# Shaping a minibinder against an ImmA/IrrE metallo-endopeptidase

The target is an ImmA/IrrE family metallo-endopeptidase from Paenibacillus, possibly just one domain of it. The site combines aromatic residues on strands, neighbouring loops and a tyrosine on a helix.

Target: MDLPRLHASKLIQRLGSNDPFELCKAKNITVVYEDLGNIYGYFYKANRISSIHINNRLNEFLARFTCGHELGHNELHPKMNLPFLRQSTLFSISRYEREANHFAVHLLIGENMPFSDETIKHFLLRCGIPQEFHCFYT

Starting binder, 69 residues: NRMTKKERKELVELIAELAKKKLGEKPTSHSIMKQIYLTIADYAIPFADAEEEDDVINETHDLLMKYYQ

In silico complex, binder last:
């Protein structure tokens, strides 16, 4: 069983939304936009205060995916301190980053299904998944 | 291939020194963590795996917290 997919599905069912920003609000996770240079974002938790920091250079498409990715770390890897780096600047991507990408992809898909004449690429773009992360769709 | 203990200590000290150049005089724990992330990204610092990366990040954060206390 694909644990990232399972966790995304359970979170959607429990909270009634697949919108990562609505999920953050429901979980009392503050979303902060700021200049983060060469990283997409990171998750920070201290003293029971949780925040997701998203690079303000990202378009809305990437920002939403990044929010889902960091929410994945909160659900799957709550004790790890790992920044989300641009995929094009990595020569290898860790298992933990792959799992967070899988989580974000399945979260954003939610309960949506492709239309009968829809390509997978069009389906994923319609669900808000940036093309560089389509390889995490199973 | 994981770093030796000596290599890890040297890397932690290097990241801390680079981060200090960007930190003010009274950084918060959060701002220290953020600057460590930015330094790792800016210098494209490689790690064998995520556990090594997490360990180095935590050790660097601890070192800087002690320095600024």
């Amino acid at each position: 069983m694909d644990l990232p997919r399972l966790h995304a599905s359970k979170l959607i069912q429990r909270l009634g939304s697949n919108d990562p920003f609505e999920l953050c609000k429901a979980k009392n996770i503050t979303v902060v936009y700021e200049d983060l240079g060469n990283i997409y974002g990171y998750f920070y938790k201290a003293n029971r205060i949780s925040s997701i920091h998203i690079n303000n250079r990202l378009n809305e498409f990437l920002a939403r995916f990044t929010c889902g990715h960091e929410l994945g770390h909160n659900e799957l890897h709550p004790k790890m301190n790992l920044p989300f780096l641009r995929q094009s600047t990595l020569f290898s991507i860790s298992r933990y980053e792959r799992e967070a990408n899988h989580f974000a992809v399945h979260l954003l898909i939610g309960e949506n299904m492709p239309f009968s004449d829809e390509t997978i690429k069009h389906f994923l773009l319609r669900c808000g998944i940036p093309q560089e992360f389509h390889c995490f769709y199973t | 291939n994981r770093m030796t203990k000596k290599e890890r200590k040297e890397l932690v000290e290097l990241i801390a020194e680079l981060a200090k150049k960007k930190l003010g005089e009274k950084p918060t724990s959060h701002s220290i963590m953020k600057q460590i992330y930015l330094t790792i990204a800016d210098y494209a610092i490689p790690f064998a795996d995520a556990e090594e990366e997490d360990d180095v990040i935590n050790e660097t954060h601890d070192l800087l917290m002690k320095y600024y206390q």

Every structure and binding effect here is a computational prediction, not a measurement. The binder's helix 2 lies across target Tyr42 and Tyr44, while helix 3 meets the loop around target Asn81. Each mutant is made from, and compared with, the best design so far, called the template. Changes are always in the binder.

## Helix 2 and the target's strands

As a result of changing methionine 33 to tyrosine, predicted affinity increases. Both side chains pack against target Tyr44, and a ring may simply suit that aromatic neighbour better. Although contacts with target Glu34 and Asn81 disappear elsewhere, this becomes the template.

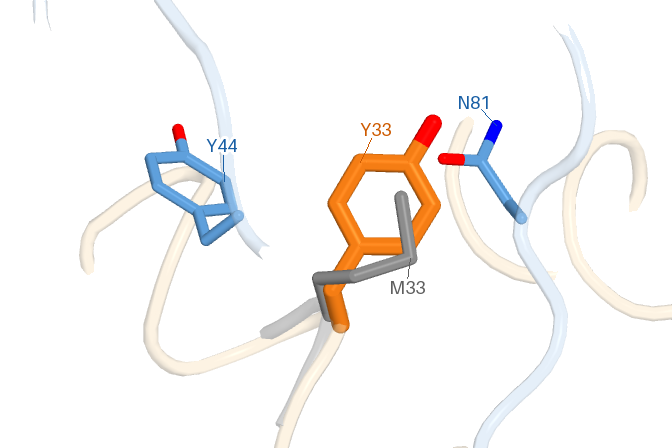
Methionine 33 to tyrosine near target Tyr44 and Asn81, with old side chains gray, new ones orange and target residues blue. These views use one predicted model apiece and draw its polar contacts as dashes; the text counts only contacts that most of the models share.

Changing aspartate 42 to phenylalanine greatly weakens predicted binding. The aspartate hydrogen-bonds to target Asn38, which a phenyl ring cannot do. The mutant has no reliable docked position, so blaming that bond is an inference.

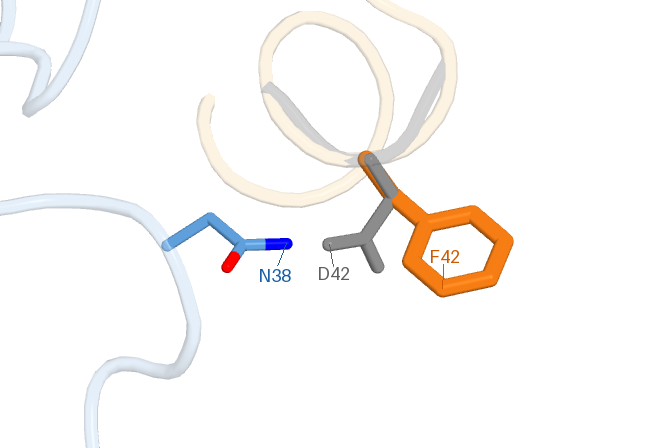
Aspartate 42 to phenylalanine beside target Asn38, overlaid on the template's pose.

For the histidine 30 to phenylalanine mutant, computed affinity falls steeply. Histidine packs among target Tyr42, Tyr44 and His53 and hydrogen-bonds to Tyr42. With phenylalanine, no convincing complex emerges, suggesting that aromaticity alone is insufficient.

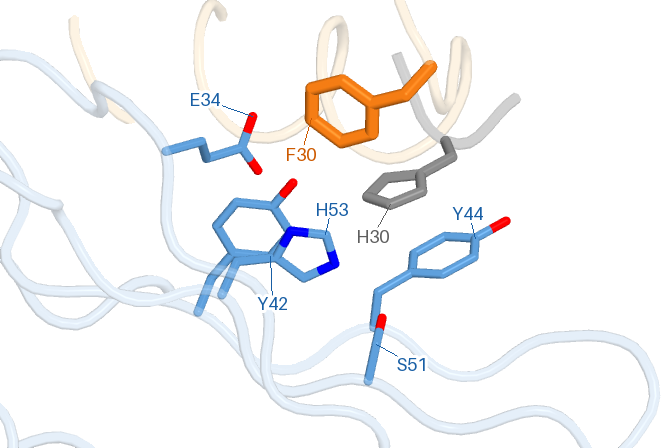
Histidine 30 to phenylalanine near target Tyr42, Tyr44 and His53, overlaid on the template's pose.

## The connecting loop and helix 3

In the mutant combining leucine 38 to serine, proline 46 to arginine and alanine 48 to threonine, predicted recognition is much poorer. In the template, the leucine packs against target Leu36 and Ile39, the proline grazes target Thr89, and the alanine makes no lasting contact. The mutant's placement is uncertain; lost hydrophobic packing or an altered binder loop could be responsible.

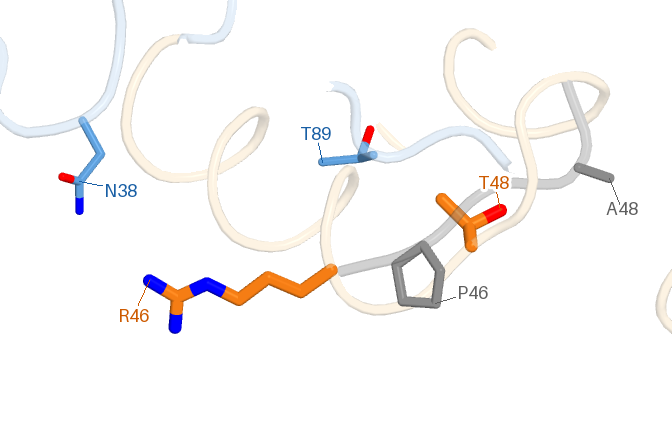
Proline 46 to arginine and alanine 48 to threonine near target Asn38 and Thr89, overlaid on the template's pose.

With tyrosine 33 to alanine, phenylalanine 47 to tryptophan and aspartate 54 to leucine applied, expected binding is sharply reduced. The binder shifts, and these positions lose their respective holds on target Tyr44, Thr89, and Met80 and Asn81. Leucine cannot reproduce the aspartate's hydrogen bond to the Asn81 backbone, but any of the changes could contribute.

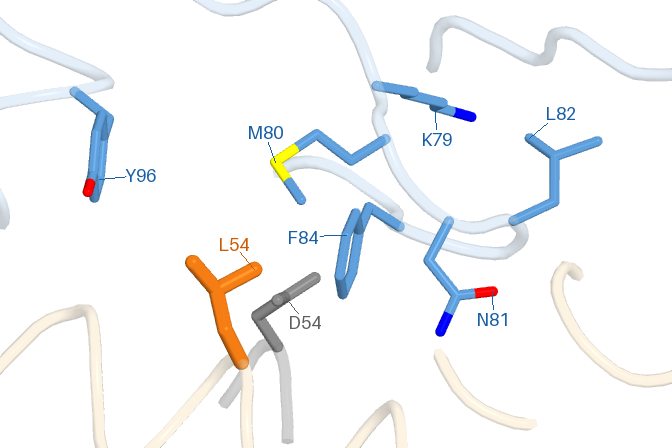
Aspartate 54 to leucine beside target Met80, Asn81 and Leu82.

Changing aspartate 54 to asparagine increases predicted affinity. Packing on target Met80 and the bond to the Asn81 backbone both persist, and binder Tyr33 and Ile57 gain contacts with that loop. A neutral amide probably costs less to bury than a carboxylate. This is the new template.

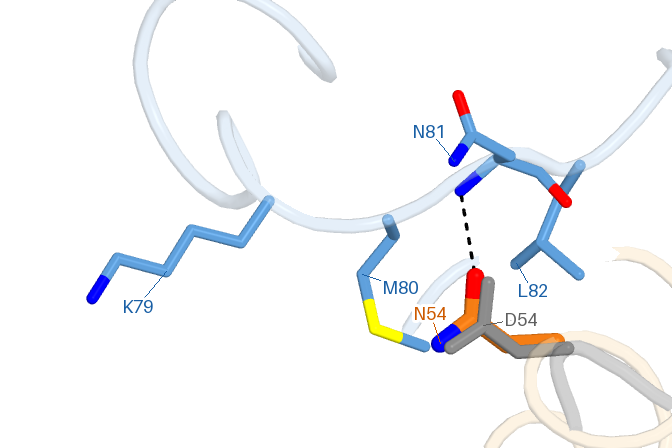
Aspartate 54 to asparagine beside target Met80 and Asn81.

## The aromatic cluster and the hydrophobic loop

As a result of changing histidine 30 to glycine, computed affinity decreases. Glycine only brushes target Tyr42 and Tyr44. Binder Ser29 picks up packing and a hydrogen bond with Tyr44, apparently too little to replace the ring.

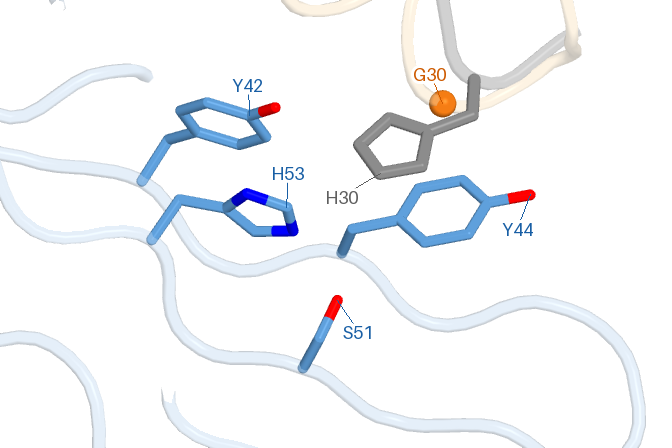
Histidine 30 to glycine near target Tyr42, Tyr44 and His53.

Pairing lysine 6 to glutamine with glutamate 53 to methionine strengthens predicted binding. Position 6 makes no steady contact either way. The glutamate packs only against target Leu82, whereas methionine also reaches Pro83 and Leu85. A flexible, nonpolar chain suits that patch and is the likelier cause, though it is not tested alone. Both changes are carried forward.

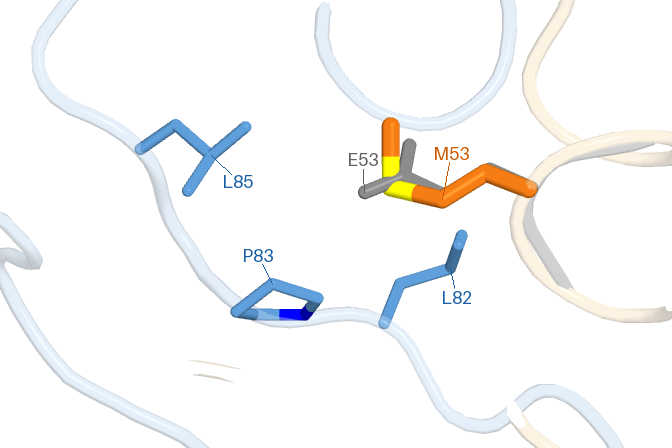
Glutamate 53 to methionine beside target Leu82, Pro83 and Leu85.

## Along the face of helix 2

For the mutant with lysine 34 to glutamate and tyrosine 37 to phenylalanine, predicted affinity falls a long way. The lysine's salt bridge to target Glu34 gives way to neighbouring negative charges. Phenylalanine keeps most of the tyrosine's packing, losing target Leu82, so repulsion seems the stronger explanation.

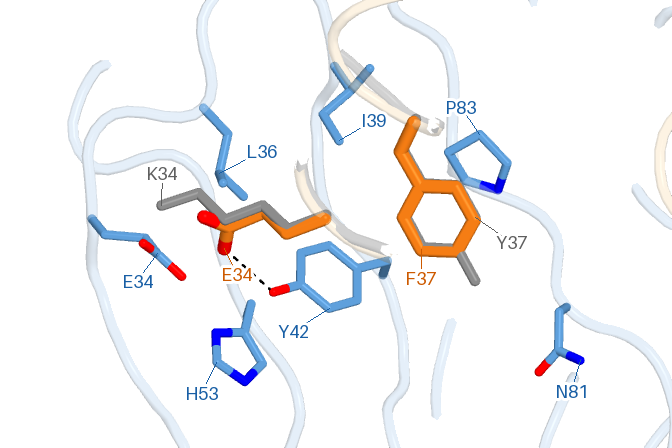
Lysine 34 to glutamate and tyrosine 37 to phenylalanine near target Glu34, Tyr42 and Pro83.

In the alanine 41 to leucine mutant, modelled recognition is far poorer. Leucine still touches target Asn38, but binder Asp42 loses its hydrogen bond there and binder Leu38 leaves target Leu36. The extra bulk may prevent the helix from seating closely.

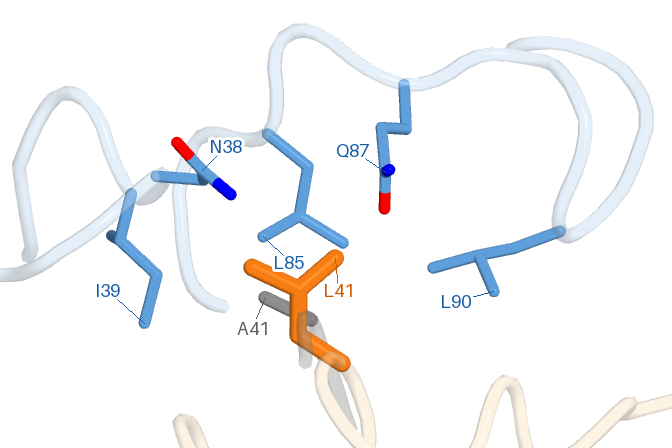
Alanine 41 to leucine near target Asn38, Ile39 and Leu85.

With histidine 30 to tyrosine, alanine 41 to valine and aspartate 42 to glutamate applied, expected binding is reduced. The tyrosine packs on target Tyr44 and His53 but lacks histidine's hydrogen bond to His53. Valine trades target Asn38 for Ile39 and Leu85, and the longer glutamate loses the bond to Asn38. Their separate effects are unresolved.

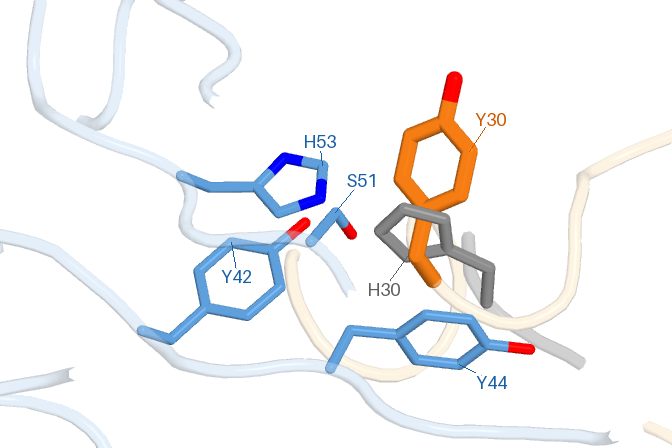
Histidine 30 to tyrosine near target Tyr42, Tyr44 and His53.

Introducing arginine 2 to lysine, leucine 14 to lysine and alanine 41 to glycine increases predicted affinity. Positions 2 and 14 have no steady target contact. Glycine touches target Asn38 only lightly, while binder Ile40 gains packing on target Leu85. Removing the methyl group may let the helix settle closer, although the other changes could matter. All three enter the template.

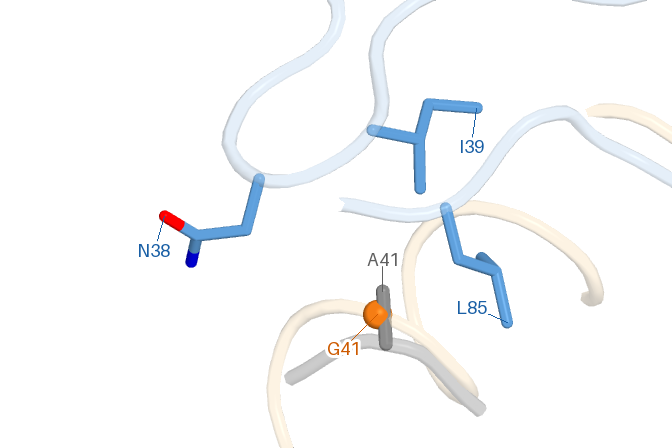
Alanine 41 to glycine near target Asn38, Ile39 and Leu85.

As a result of tyrosine 37 to valine together with leucine 64 to phenylalanine, computed affinity decreases. The tyrosine spans target Tyr42, Asn81 and Pro83 and hydrogen-bonds to Asn81; valine reaches only Pro83. Position 64 stays clear of the target, so the lost reach is the likelier cause.

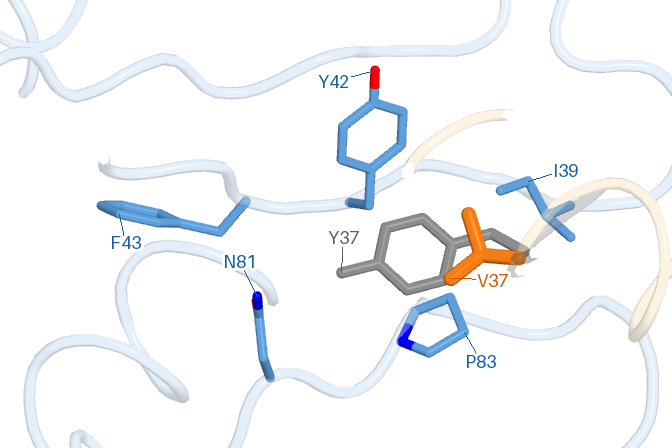
Tyrosine 37 to valine near target Tyr42, Asn81 and Pro83.

Changing histidine 30 to tyrosine on its own greatly weakens predicted binding. The tyrosine keeps histidine's contacts and adds hydrogen bonds to target Glu34 and His53, while binder Met53 moves from target Leu82 to Pro83. These contacts do not explain the drop: more hydrogen bonds need not mean a better design.

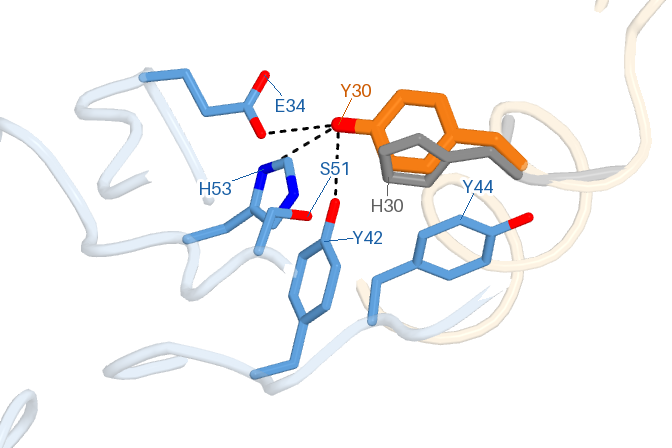
Histidine 30 to tyrosine near target Glu34, Tyr42, Tyr44 and His53.

## Across both contact helices

For the glutamate 51 to isoleucine mutant, predicted affinity stays about level. Isoleucine keeps the packing on target Tyr96 but gives up the hydrogen bond, which may therefore contribute little. The template retains glutamate.

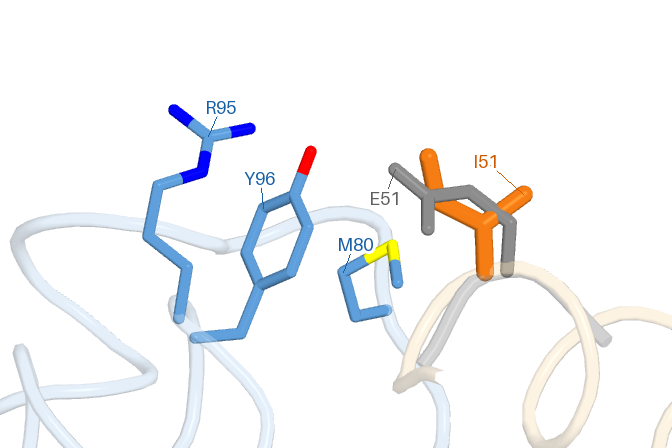
Glutamate 51 to isoleucine beside target Tyr96.

In the mutant combining tyrosine 33 to phenylalanine, lysine 34 to serine and asparagine 58 to aspartate, predicted recognition is much poorer. Serine cannot form the salt bridge to target Glu34, and the other changes alter residues that pack on or hydrogen-bond to target Asn81. No dependable complex is available to separate these effects.

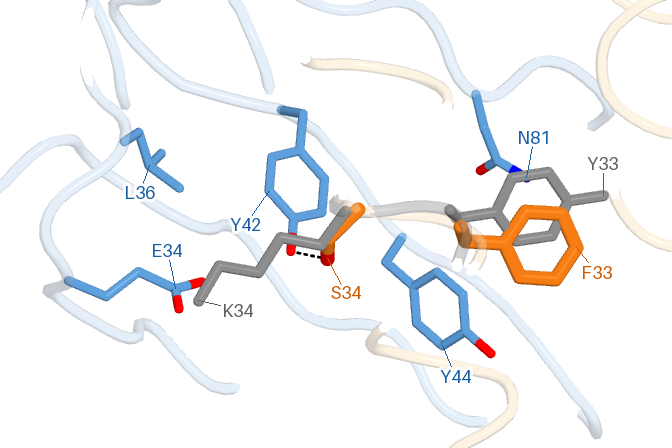
Lysine 34 to serine and tyrosine 33 to phenylalanine near target Glu34, Tyr44 and Asn81, in close-up.

With tyrosine 33 to histidine and glycine 41 to aspartate applied, expected binding is greatly reduced. Position 33 switches from target Asn81 to Tyr44. The aspartate presses on target Asn38 and Ile39, while binder Ile40 loses target Leu85 and binder Asp42 loses its hydrogen bond. This resembles the apparent crowding by leucine at 41, though the histidine may share responsibility.

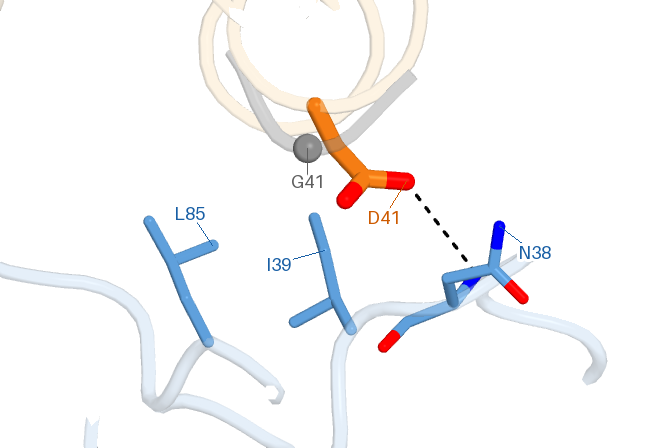
Glycine 41 to aspartate near target Asn38, Ile39 and Leu85.

Introducing histidine 30 to tyrosine and methionine 53 to serine sharply decreases predicted affinity, leaving no credible docked arrangement. The tyrosine is already costly alone, and serine is probably too short and polar to replace methionine against target Leu82 and Leu85.

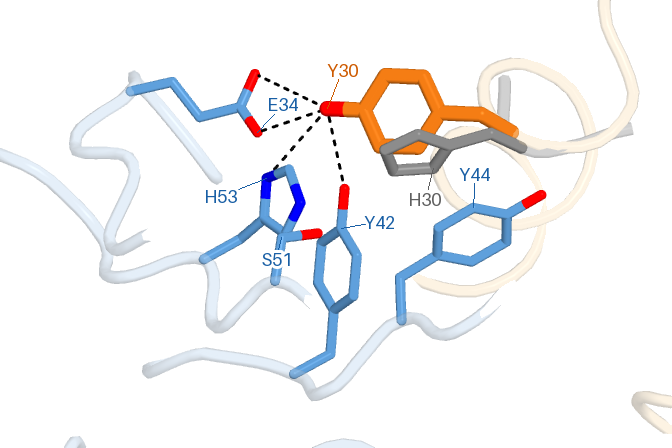
Histidine 30 to tyrosine near target Tyr42, Tyr44 and His53.

## What the target asks of a binder

The best design is the template containing glycine 41. It carries Lys2, Gln6, Lys14, Tyr33, Gly41, Met53 and Asn54, and its predicted binding is far better than the starting binder's, with a confidently modelled interface.

Final binder: NKMTKQERKELVEKIAELAKKKLGEKPTSHSIYKQIYLTIGDYAIPFADAEEMNDVINETHDLLMKYYQ

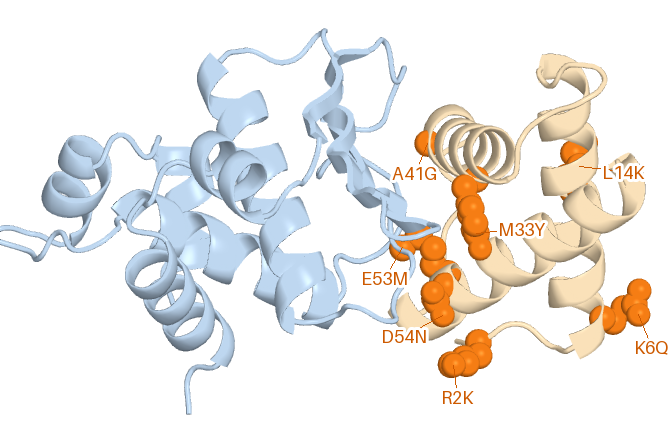
The final complex, with the target pale blue, the binder pale orange and side chains that differ from the start as orange spheres.

On helix 2, the predictions favor a compact, polar ring, His30, in the target's aromatic cluster, and Asp42 bonding to target Asn38. They prefer tyrosine to methionine at 33 and very little bulk at 41. Evidence from combined changes also supports a positive Lys34 opposite target Glu34, a long-reaching Tyr37, and hydrophobic Leu38 against target Leu36 and Ile39.

On helix 3, they favor neutral Asn54 against the backbone of target Asn81, and probably nonpolar Met53 against target Leu82 and Leu85. Binder Ile57 and Asn58 also contact Asn81, but neither is tested alone. Position 51 tolerates either glutamate or isoleucine.

The predictions argue against replacing the binder's His30, crowding position 41, putting a nonpolar ring at 42, or facing target Glu34 with another negative charge.